The target was a DUF1878 domain-containing protein.

Target sequence: MEDKELLERLNFIEFRQRLLFENNSYSRLLFDHNITEKQSNRIYDLLDEYRNRIDNGEDVHHGSFEQSIYEIAPHKQGDYHFAEDVAQINHERGSYEEVFEQLYGDMPKFQNYMSNHKKD

Starting nanobody, numbered sequentially along the chain: QVQLQESGGGLVQPGGSLRLSCAASGFTFEDYTMYWVRQAPEKGLEWVSTINYNGKRIYYKDSVKGRFTVSRDNAKNTLYLQMNSLKPEDAAQYYCATVEYIRGKRYEYRGQGTQVTVSS

A model of the two together, with the target as the first chain:
């Protein structure tokens, strides 16, 4: 096993230990789906990108968001529930709230959630 | 230590062009999303453009779309902004920026900036 591969495995194990220690809904999502720290950072970058586009008045669409999630985490290709959970769990914890709202907030399947979690 | 150094600003006439550069060091440039932001006198910081770590996702503020082109050369650790058809409202201090996530905490980095002046 090459030194680079060993170092990457050690970094992954260390990151998963941090996720277990954090023990919140989002850290559990990342842990359960085997997301690496590099992938996690890129997901945060994606959320920032969508925040900036929304702030600039752009229309955003969940299909493109989901494809970007798959690009970041190829082992989740086609897992649209994972992409939805990334946005929704961040919304639940008060992070990137407008991203979930603009991408998914009008979808029928999320209307019960929206009525229970949207701030007046 | 994240270090960012902008260059290429100057005085141009309306309709003119400038190419800004940002030399990056102290981090693995190819892993980070990069931003251009600007600040005019007595105004807040304004987002201009985003380019993700591999250059596949690029976004612009509406007022600069079609006039500005962001690019990156990961082999040279350099970010660029080609500015064409410059207008008086584009006059500002321009900064390149990036974001790092350490244990879920967001850290922003910006250089000292480079001044763009569009003559009256």
């Amino acid at each position: 096993m090459e030194d680079k591969e060993l170092l990457e495995r050690l970094n992954f194990i260390e990151f998963r230990q941090r996720l277990l220690f954090e023990n919140n809904s989002y850290s559990r999502l990342l842990f359960d789906h085997n997301i690496t720290e590099k992938q996690s950072n890129r997901i945060y970058d994606l959320l920032d990108e969508y925040r900036n586009r929304i702030d600039n008045g752009e229309d955003v669409h969940h299909g493109s968001f989901e494809q970007s999630i798959y690009e970041i985490a190829p082992h989740k290709q086609g897992d649209y529930h994972f992409a939805e959970d990334v946005a929704q769990i961040n919304h639940e914890r008060g992070s990137y709230e407008e991203v979930f709202e603009q991408l998914y907030g009008d979808m029928p399947k999320f209307q019960n959630y929206m009525s229970n979690h949207k701030k007046d | 230590q994240v270090q960012l150094q902008e260059s290429g600003g100057g005085l141009v006439q309306p309709g003119g062009s400038l190419r800004l550069s940002c030399a990056a060091s102290g981090f693995t440039f190819e892993d980070y999303t990069m931003y251009w932001v600007r600040q005019a006198p007595e105004k807040g910081l304004e987002w201009v453009s985003t380019i993700n770590y591999n250059g596949k996702r690029i976004y612009y503020k509406d007022s600069v779309k079609g006039r500005f082109t962001v690019s990156r050369d990961n082999a040279k650790n350099t970010l660029y902004l080609q500015m064409n058809s410059l207008k008086p409202e584009d006059a500002a201090q321009y900064y390149c920026a990036t974001v790092e996530y350490i244990r879920g905490k967001r850290y922003e980095y910006r250089g000292q900036g480079t001044q763009v002046t569009v003559s009256s």

All structures and outcomes described here were predicted computationally, and none was measured.

## Mutant 1: positions 53 and 101

Mutating binder tyrosine 53 to tryptophan in CDR2 and tyrosine 101 to arginine in CDR3 was predicted to strengthen binding. Trp53 kept the tyrosine's contact with target Arg42 and also reached Ile72. Tyr101 had rested against target Tyr44 and hydrogen-bonded to Asp48, whereas Arg101 lay along Asn41 and Tyr44 and formed salt bridges with Asp45 and Asp48. Elsewhere, binder Asn54 gained a hydrogen bond to target Glu71, and binder Arg103 a salt bridge to Glu14. Either the larger ring or the added charge could have helped, and this mutant became the template.

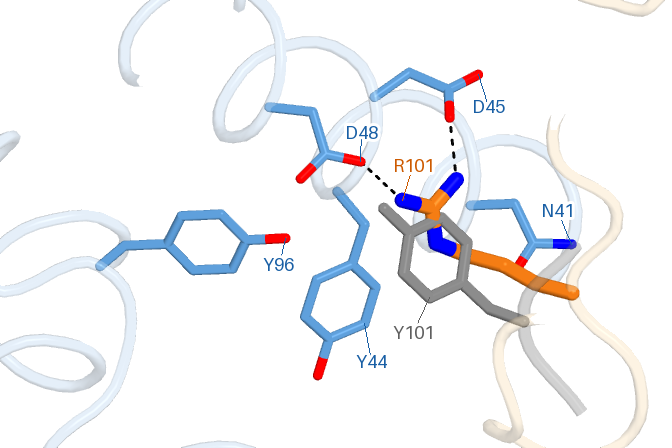
Tyrosine 101 (gray) to arginine (orange), with target Asn41, Tyr44, Asp45 and Asp48 in blue. These views use one predicted model apiece and draw its polar contacts as dashes; some don't hold up in repeat predictions, and the text doesn't count them.

## Mutant 2: positions 57 and 106

Predicted affinity fell sharply when arginine 57 to lysine in CDR2 was combined with arginine 106 to proline in CDR3. Binder Arg57 had contacted target Leu46 and Ser68 and paired with Glu49 and Glu71, while binder Arg106 had paired with Asp48. The mutant could not be placed reliably on the target. Lysine lacks arginine's broad guanidinium group, and proline removes the charge and constrains the backbone, so either could have been responsible.

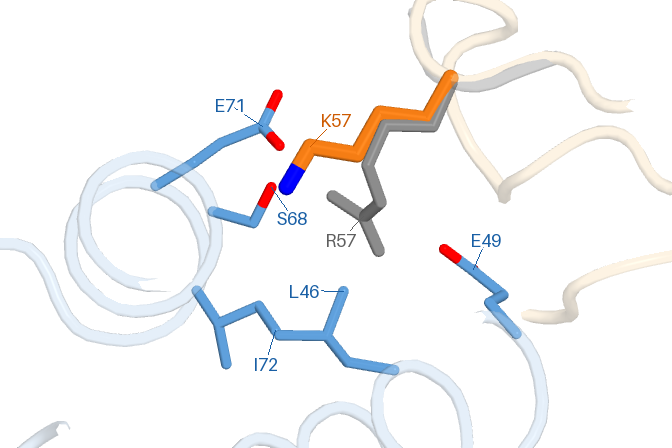
Arginine 57 to lysine, overlaid on the template's pose, near target Leu46, Glu49, Ser68 and Glu71.

## Mutant 3: position 54

Asparagine 54 to histidine, in CDR2, was predicted to be deleterious. Histidine preserved the hydrogen bond to target Glu71 and added packing against it, but binder Arg57 lost contact with target Leu46. The bulkier ring may have disturbed the fit of its loop.

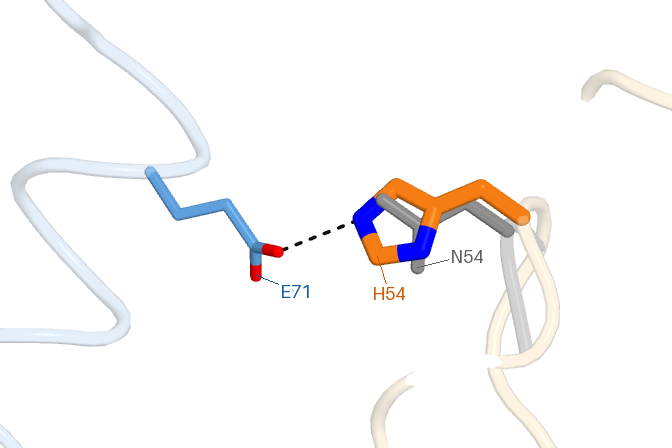
Asparagine 54 to histidine beside target Glu71.

## Mutant 4: position 101

The arginine 101 to isoleucine mutant underperformed in silico. Isoleucine still touched target Tyr44 but gave up the Asn41 contact and the salt bridges to Asp45 and Asp48. Binder Tyr59 gained a hydrogen bond to target Glu49, while binder Arg57 parted from Leu46, and binder Tyr60 and Asp62 lost their hydrogen bonds to Asn56. A nonpolar side chain was probably a poor match for the target's aspartates.

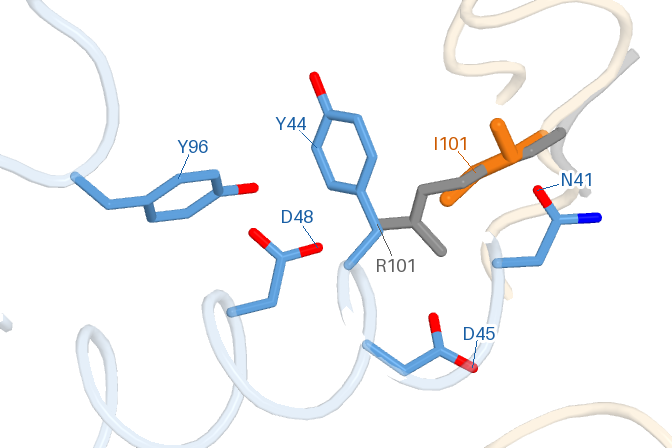
Arginine 101 to isoleucine, with target Asn41, Tyr44, Asp45 and Asp48.

## Mutant 5: position 59

With tyrosine 59 mutated to alanine in CDR2, predicted affinity rose. Despite its size, alanine retained the contacts with target Glu49 and Arg53. New packing appeared between binder Thr33, Trp47 and Arg57 and target Asp45, Arg53 and Glu49, respectively, although binder Tyr60 and Asp62 no longer hydrogen-bonded to target Asn56. Removing the ring may have let its neighbours settle closer to the helix. Ala59 was carried into the new template.

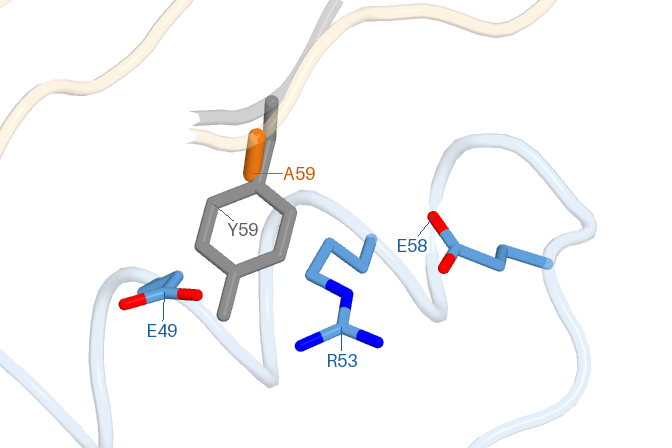
Tyrosine 59 to alanine, with target Glu49, Arg53 and Glu58.

## Mutant 6: position 35

Tyrosine 35 to asparagine, in CDR1, was predicted to be beneficial. The tyrosine had only grazed target Asp45, Asp48 and Asn52, and asparagine made no consistent contact with the target. Binder Arg57 also lost its packing against target Glu49. These contacts did not explain the gain, though shedding poorly used bulk was one possibility. The mutant became the template.

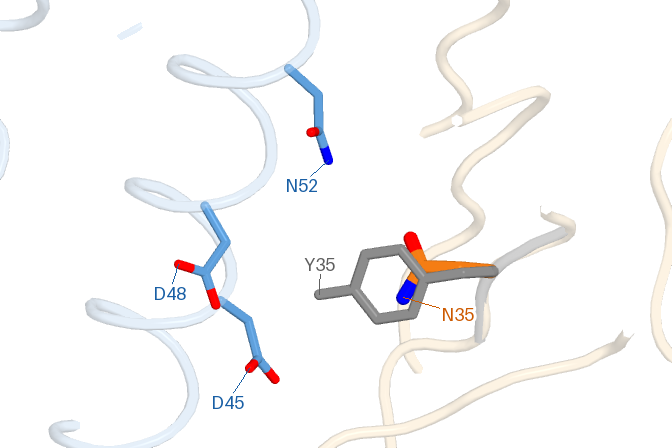
Tyrosine 35 to asparagine, with target Asp45, Asp48 and Asn52.

## Mutant 7: position 101

Changing arginine 101 to valine was predicted to weaken binding greatly. In this template, Arg101 hydrogen-bonded to the backbone of target Asn41, lay against Asn41 and Tyr44, and formed salt bridges with Asp45 and Asp48. Valine kept only the Tyr44 contact, presumably lacking the reach and charge for the rest.

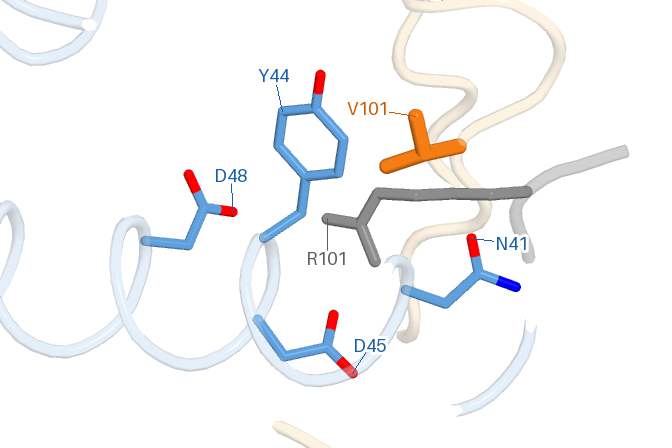
Arginine 101 to valine, facing target Asn41, Tyr44, Asp45 and Asp48.

## Mutant 8: position 101

Arginine 101 to phenylalanine produced a large fall in predicted affinity. The ring maintained packing with target Asn41 and Tyr44 but could supply neither the hydrogen bond nor the salt bridges. This suggested that much of arginine's value lay in its polar interactions.

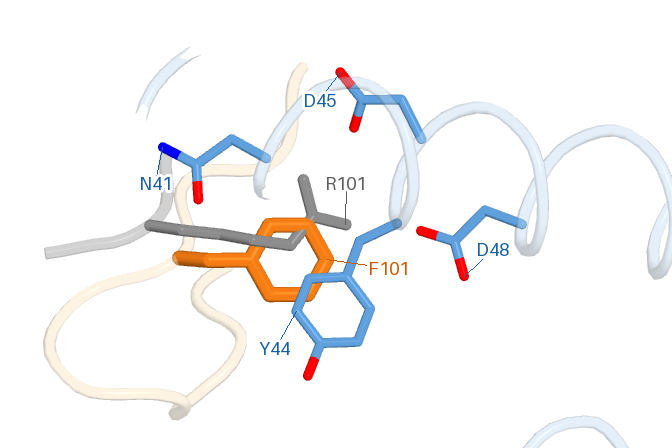
Arginine 101 to phenylalanine, near target Asn41, Tyr44, Asp45 and Asp48.

## Mutant 9: positions 52 and 106

A mutant combining binder asparagine 52 to aspartate in CDR2 with arginine 106 to aspartate underperformed severely in silico. Binder Asn52 had lightly brushed target Glu71, and binder Arg106 had formed a salt bridge with Asp48. No dependable binding geometry emerged for the mutant. Both mutations put negative charge at positions that had faced acidic residues, making repulsion plausible, but their effects could not be separated.

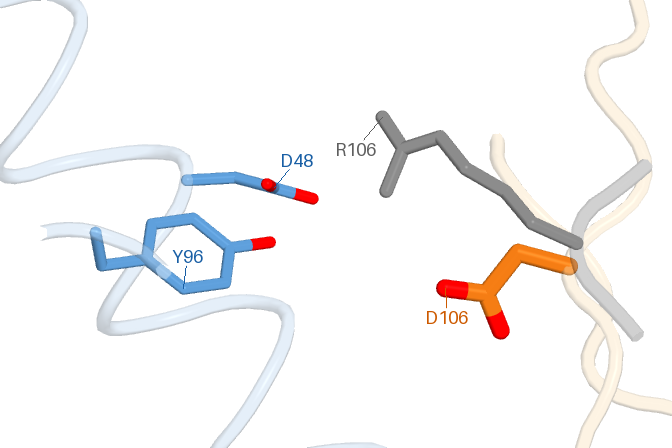
Arginine 106 to aspartate, overlaid on the template's pose, near target Asp48 and Tyr96.

## Mutant 10: positions 33 and 101

Together, threonine 33 to serine in CDR1 and arginine 101 to tyrosine were predicted to be strongly deleterious. Ser33 stayed in contact with target Asp45 but lacked threonine's hydrogen bond to it. Tyr101 leaned on target Tyr44 and hydrogen-bonded to Asp48 and Tyr96, without arginine's salt bridges or Asn41 contacts. Both mutations thus took a polar partner from Asp45, which may have compounded the loss.

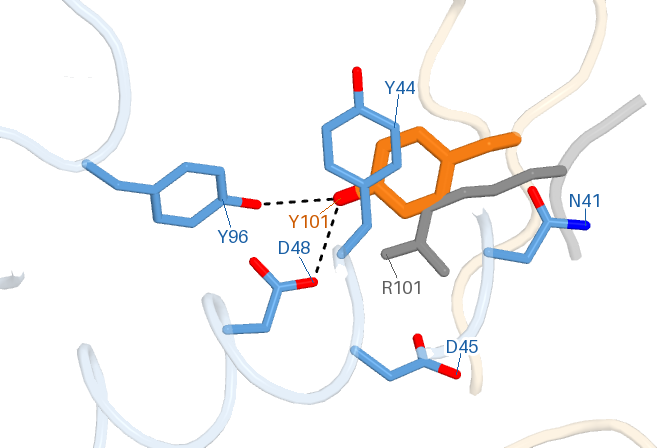
Arginine 101 to tyrosine, with target Tyr44, Asp45, Asp48 and Tyr96.

## Mutant 11: position 56

Lysine 56 to histidine, in CDR2, was predicted to be neutral. Each side chain made only marginal contact with target Glu71, consistent with a peripheral position. Binder Asn54 gained a hydrogen bond to that glutamate without evident benefit, and the template kept Lys56.

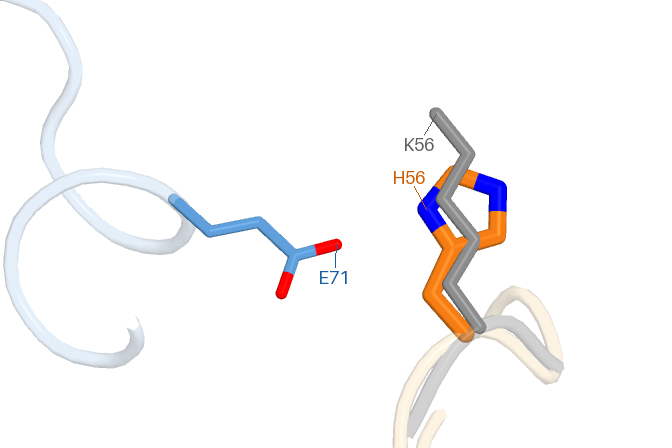
Lysine 56 to histidine beside target Glu71.

## Mutant 12: position 53

Reverting tryptophan 53 to tyrosine left predicted affinity essentially unchanged. Tyrosine rested against target Arg42, as tryptophan had, but did not reach Ile72. That extra hydrophobic contact therefore appeared to contribute little. Trp53 remained in the template.

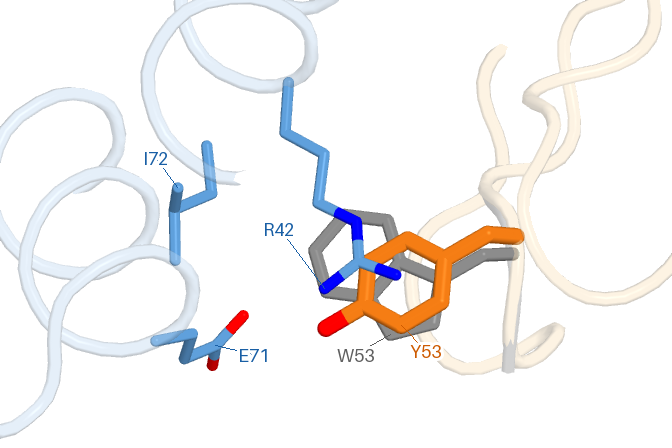
Tryptophan 53 to tyrosine, with target Arg42, Glu71 and Ile72.

## Mutant 13: position 101

On its own, arginine 101 to tyrosine was predicted to weaken binding. Tyrosine kept the packing with target Asn41 and Tyr44, but offered only a hydrogen bond to Asp48 in place of the salt bridges and the bond to the Asn41 backbone. Alongside the neutral reversion at binder position 53, this pointed to Arg101 as the main source of the gain in mutant 1. The loss was milder than in mutant 10, suggesting that replacing binder Thr33 had carried its own cost there.

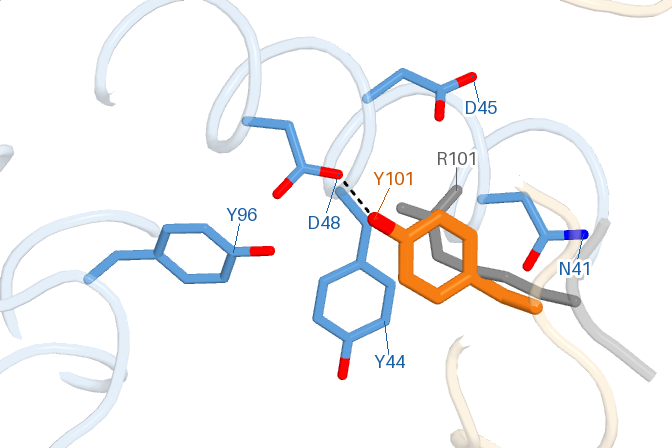
Arginine 101 to tyrosine, facing target Asn41, Tyr44, Asp45 and Asp48.

## Mutant 14: positions 101 and 103

When arginine 101 to tyrosine was paired with arginine 103 to glycine, both in CDR3, predicted affinity fell. Tyr101 retained only the packing against target Asn41 and Tyr44. Binder Arg103 had formed a salt bridge with target Glu14 while lying against the like-charged Arg18, whereas glycine merely skimmed Arg18. The decline was broadly like that for Tyr101 alone, so no clear cost could be assigned to losing Arg103, whose attraction and repulsion may have partly cancelled.

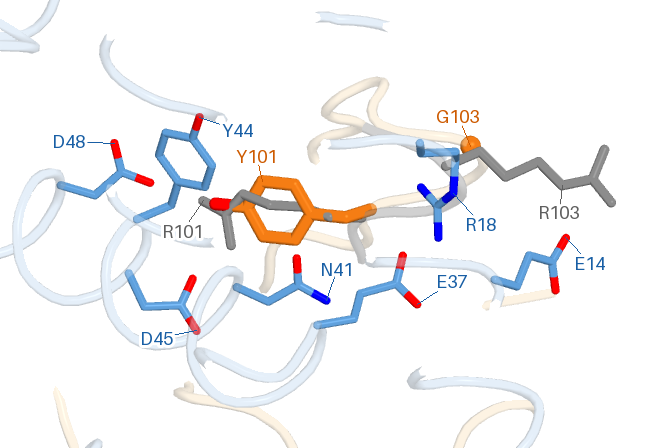
Arginine 101 to tyrosine and arginine 103 to glycine, with target Glu14, Arg18, Asn41, Tyr44, Asp45 and Asp48.

## Mutant 15: position 101

Mutating arginine 101 to serine lowered predicted affinity substantially. Serine hydrogen-bonded to target Asn41 and contacted both Asn41 and Tyr44, but formed no salt bridges. Binder Asp31 gained packing with target Lys38 and a backbone hydrogen bond to Arg42, and binder Asp62 gained a backbone hydrogen bond to Asn56. Meanwhile, binder Trp47, Ala59 and Lys61 lost contacts with target Arg53, Glu49 and Asn56, respectively. The rearrangement apparently could not offset the missing charge, a loss shared by every replacement of Arg101.

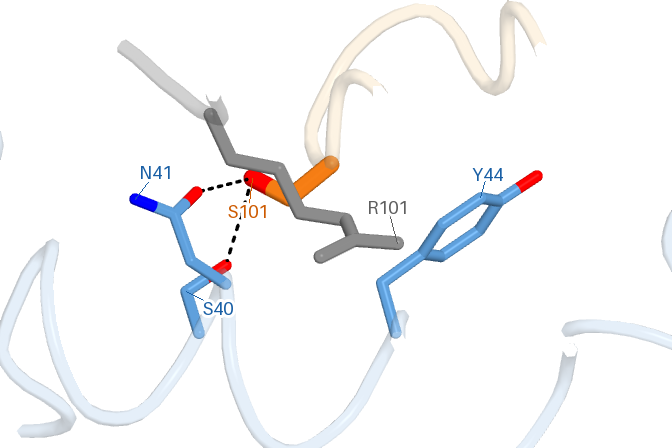
Arginine 101 to serine, with the template overlaid on the mutant's pose, near target Ser40, Asn41 and Tyr44.

## Mutant 16: position 31

Aspartate 31 to tyrosine, in CDR1, gave a mutant that underperformed in silico. Salt bridges with target Lys38 and Arg42 were replaced by packing against Lys38 and a backbone hydrogen bond to Arg42. This basic patch seemed better served by a carboxylate than by a neutral ring.

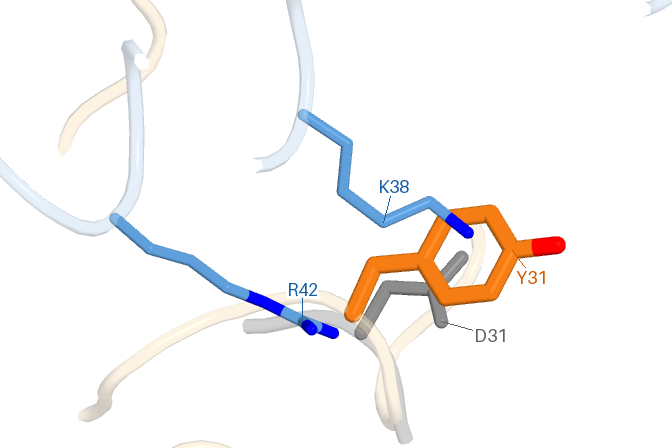
Aspartate 31 to tyrosine, with target Lys38 and Arg42.

## Final design and target preferences

The best design was mutant 6, which carried tyrosine 35 to asparagine, tyrosine 53 to tryptophan, tyrosine 59 to alanine and tyrosine 101 to arginine. It far outperformed the starting nanobody in silico, and its interface was modelled with confidence.

Final sequence: QVQLQESGGGLVQPGGSLRLSCAASGFTFEDYTMNWVRQAPEKGLEWVSTINWNGKRIAYKDSVKGRFTVSRDNAKNTLYLQMNSLKPEDAAQYYCATVERIRGKRYEYRGQGTQVTVSS

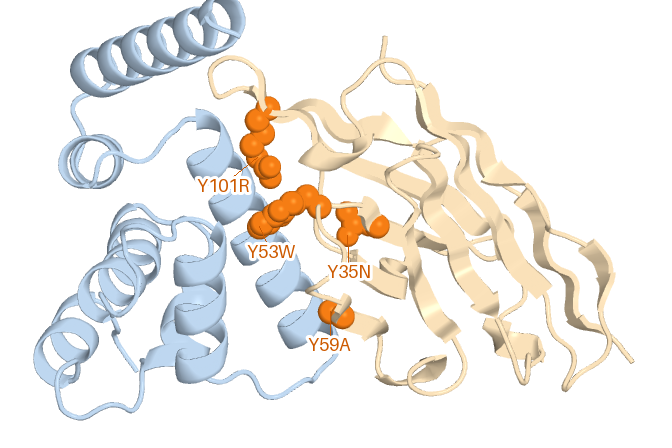
The final complex, with the target in pale blue, the binder in pale orange and the mutated side chains as orange spheres.

The predictions favored a binder that complemented the charges along the target's helical surface. The clearest preference was for arginine at binder position 101, long enough to lie along target Asn41 and Tyr44 while pairing with Asp45 and Asp48. Aspartate at binder position 31 suited target Lys38 and Arg42, and threonine at 33 appeared useful as a hydrogen-bond partner for Asp45. Binder Arg57 and Arg106 paired with target Glu49 and Asp48 and seemed worth preserving, although each was changed only in double mutants.

The predictions also favored smaller residues over tyrosine at binder positions 35 and 59. They tolerated tyrosine or tryptophan at 53, and lysine or histidine at 56. They argued against uncharged residues at 101, whether aliphatic, aromatic or polar, against trading the charge at 31 for a ring and, more tentatively, against placing acidic side chains opposite target Asp48 and Glu71.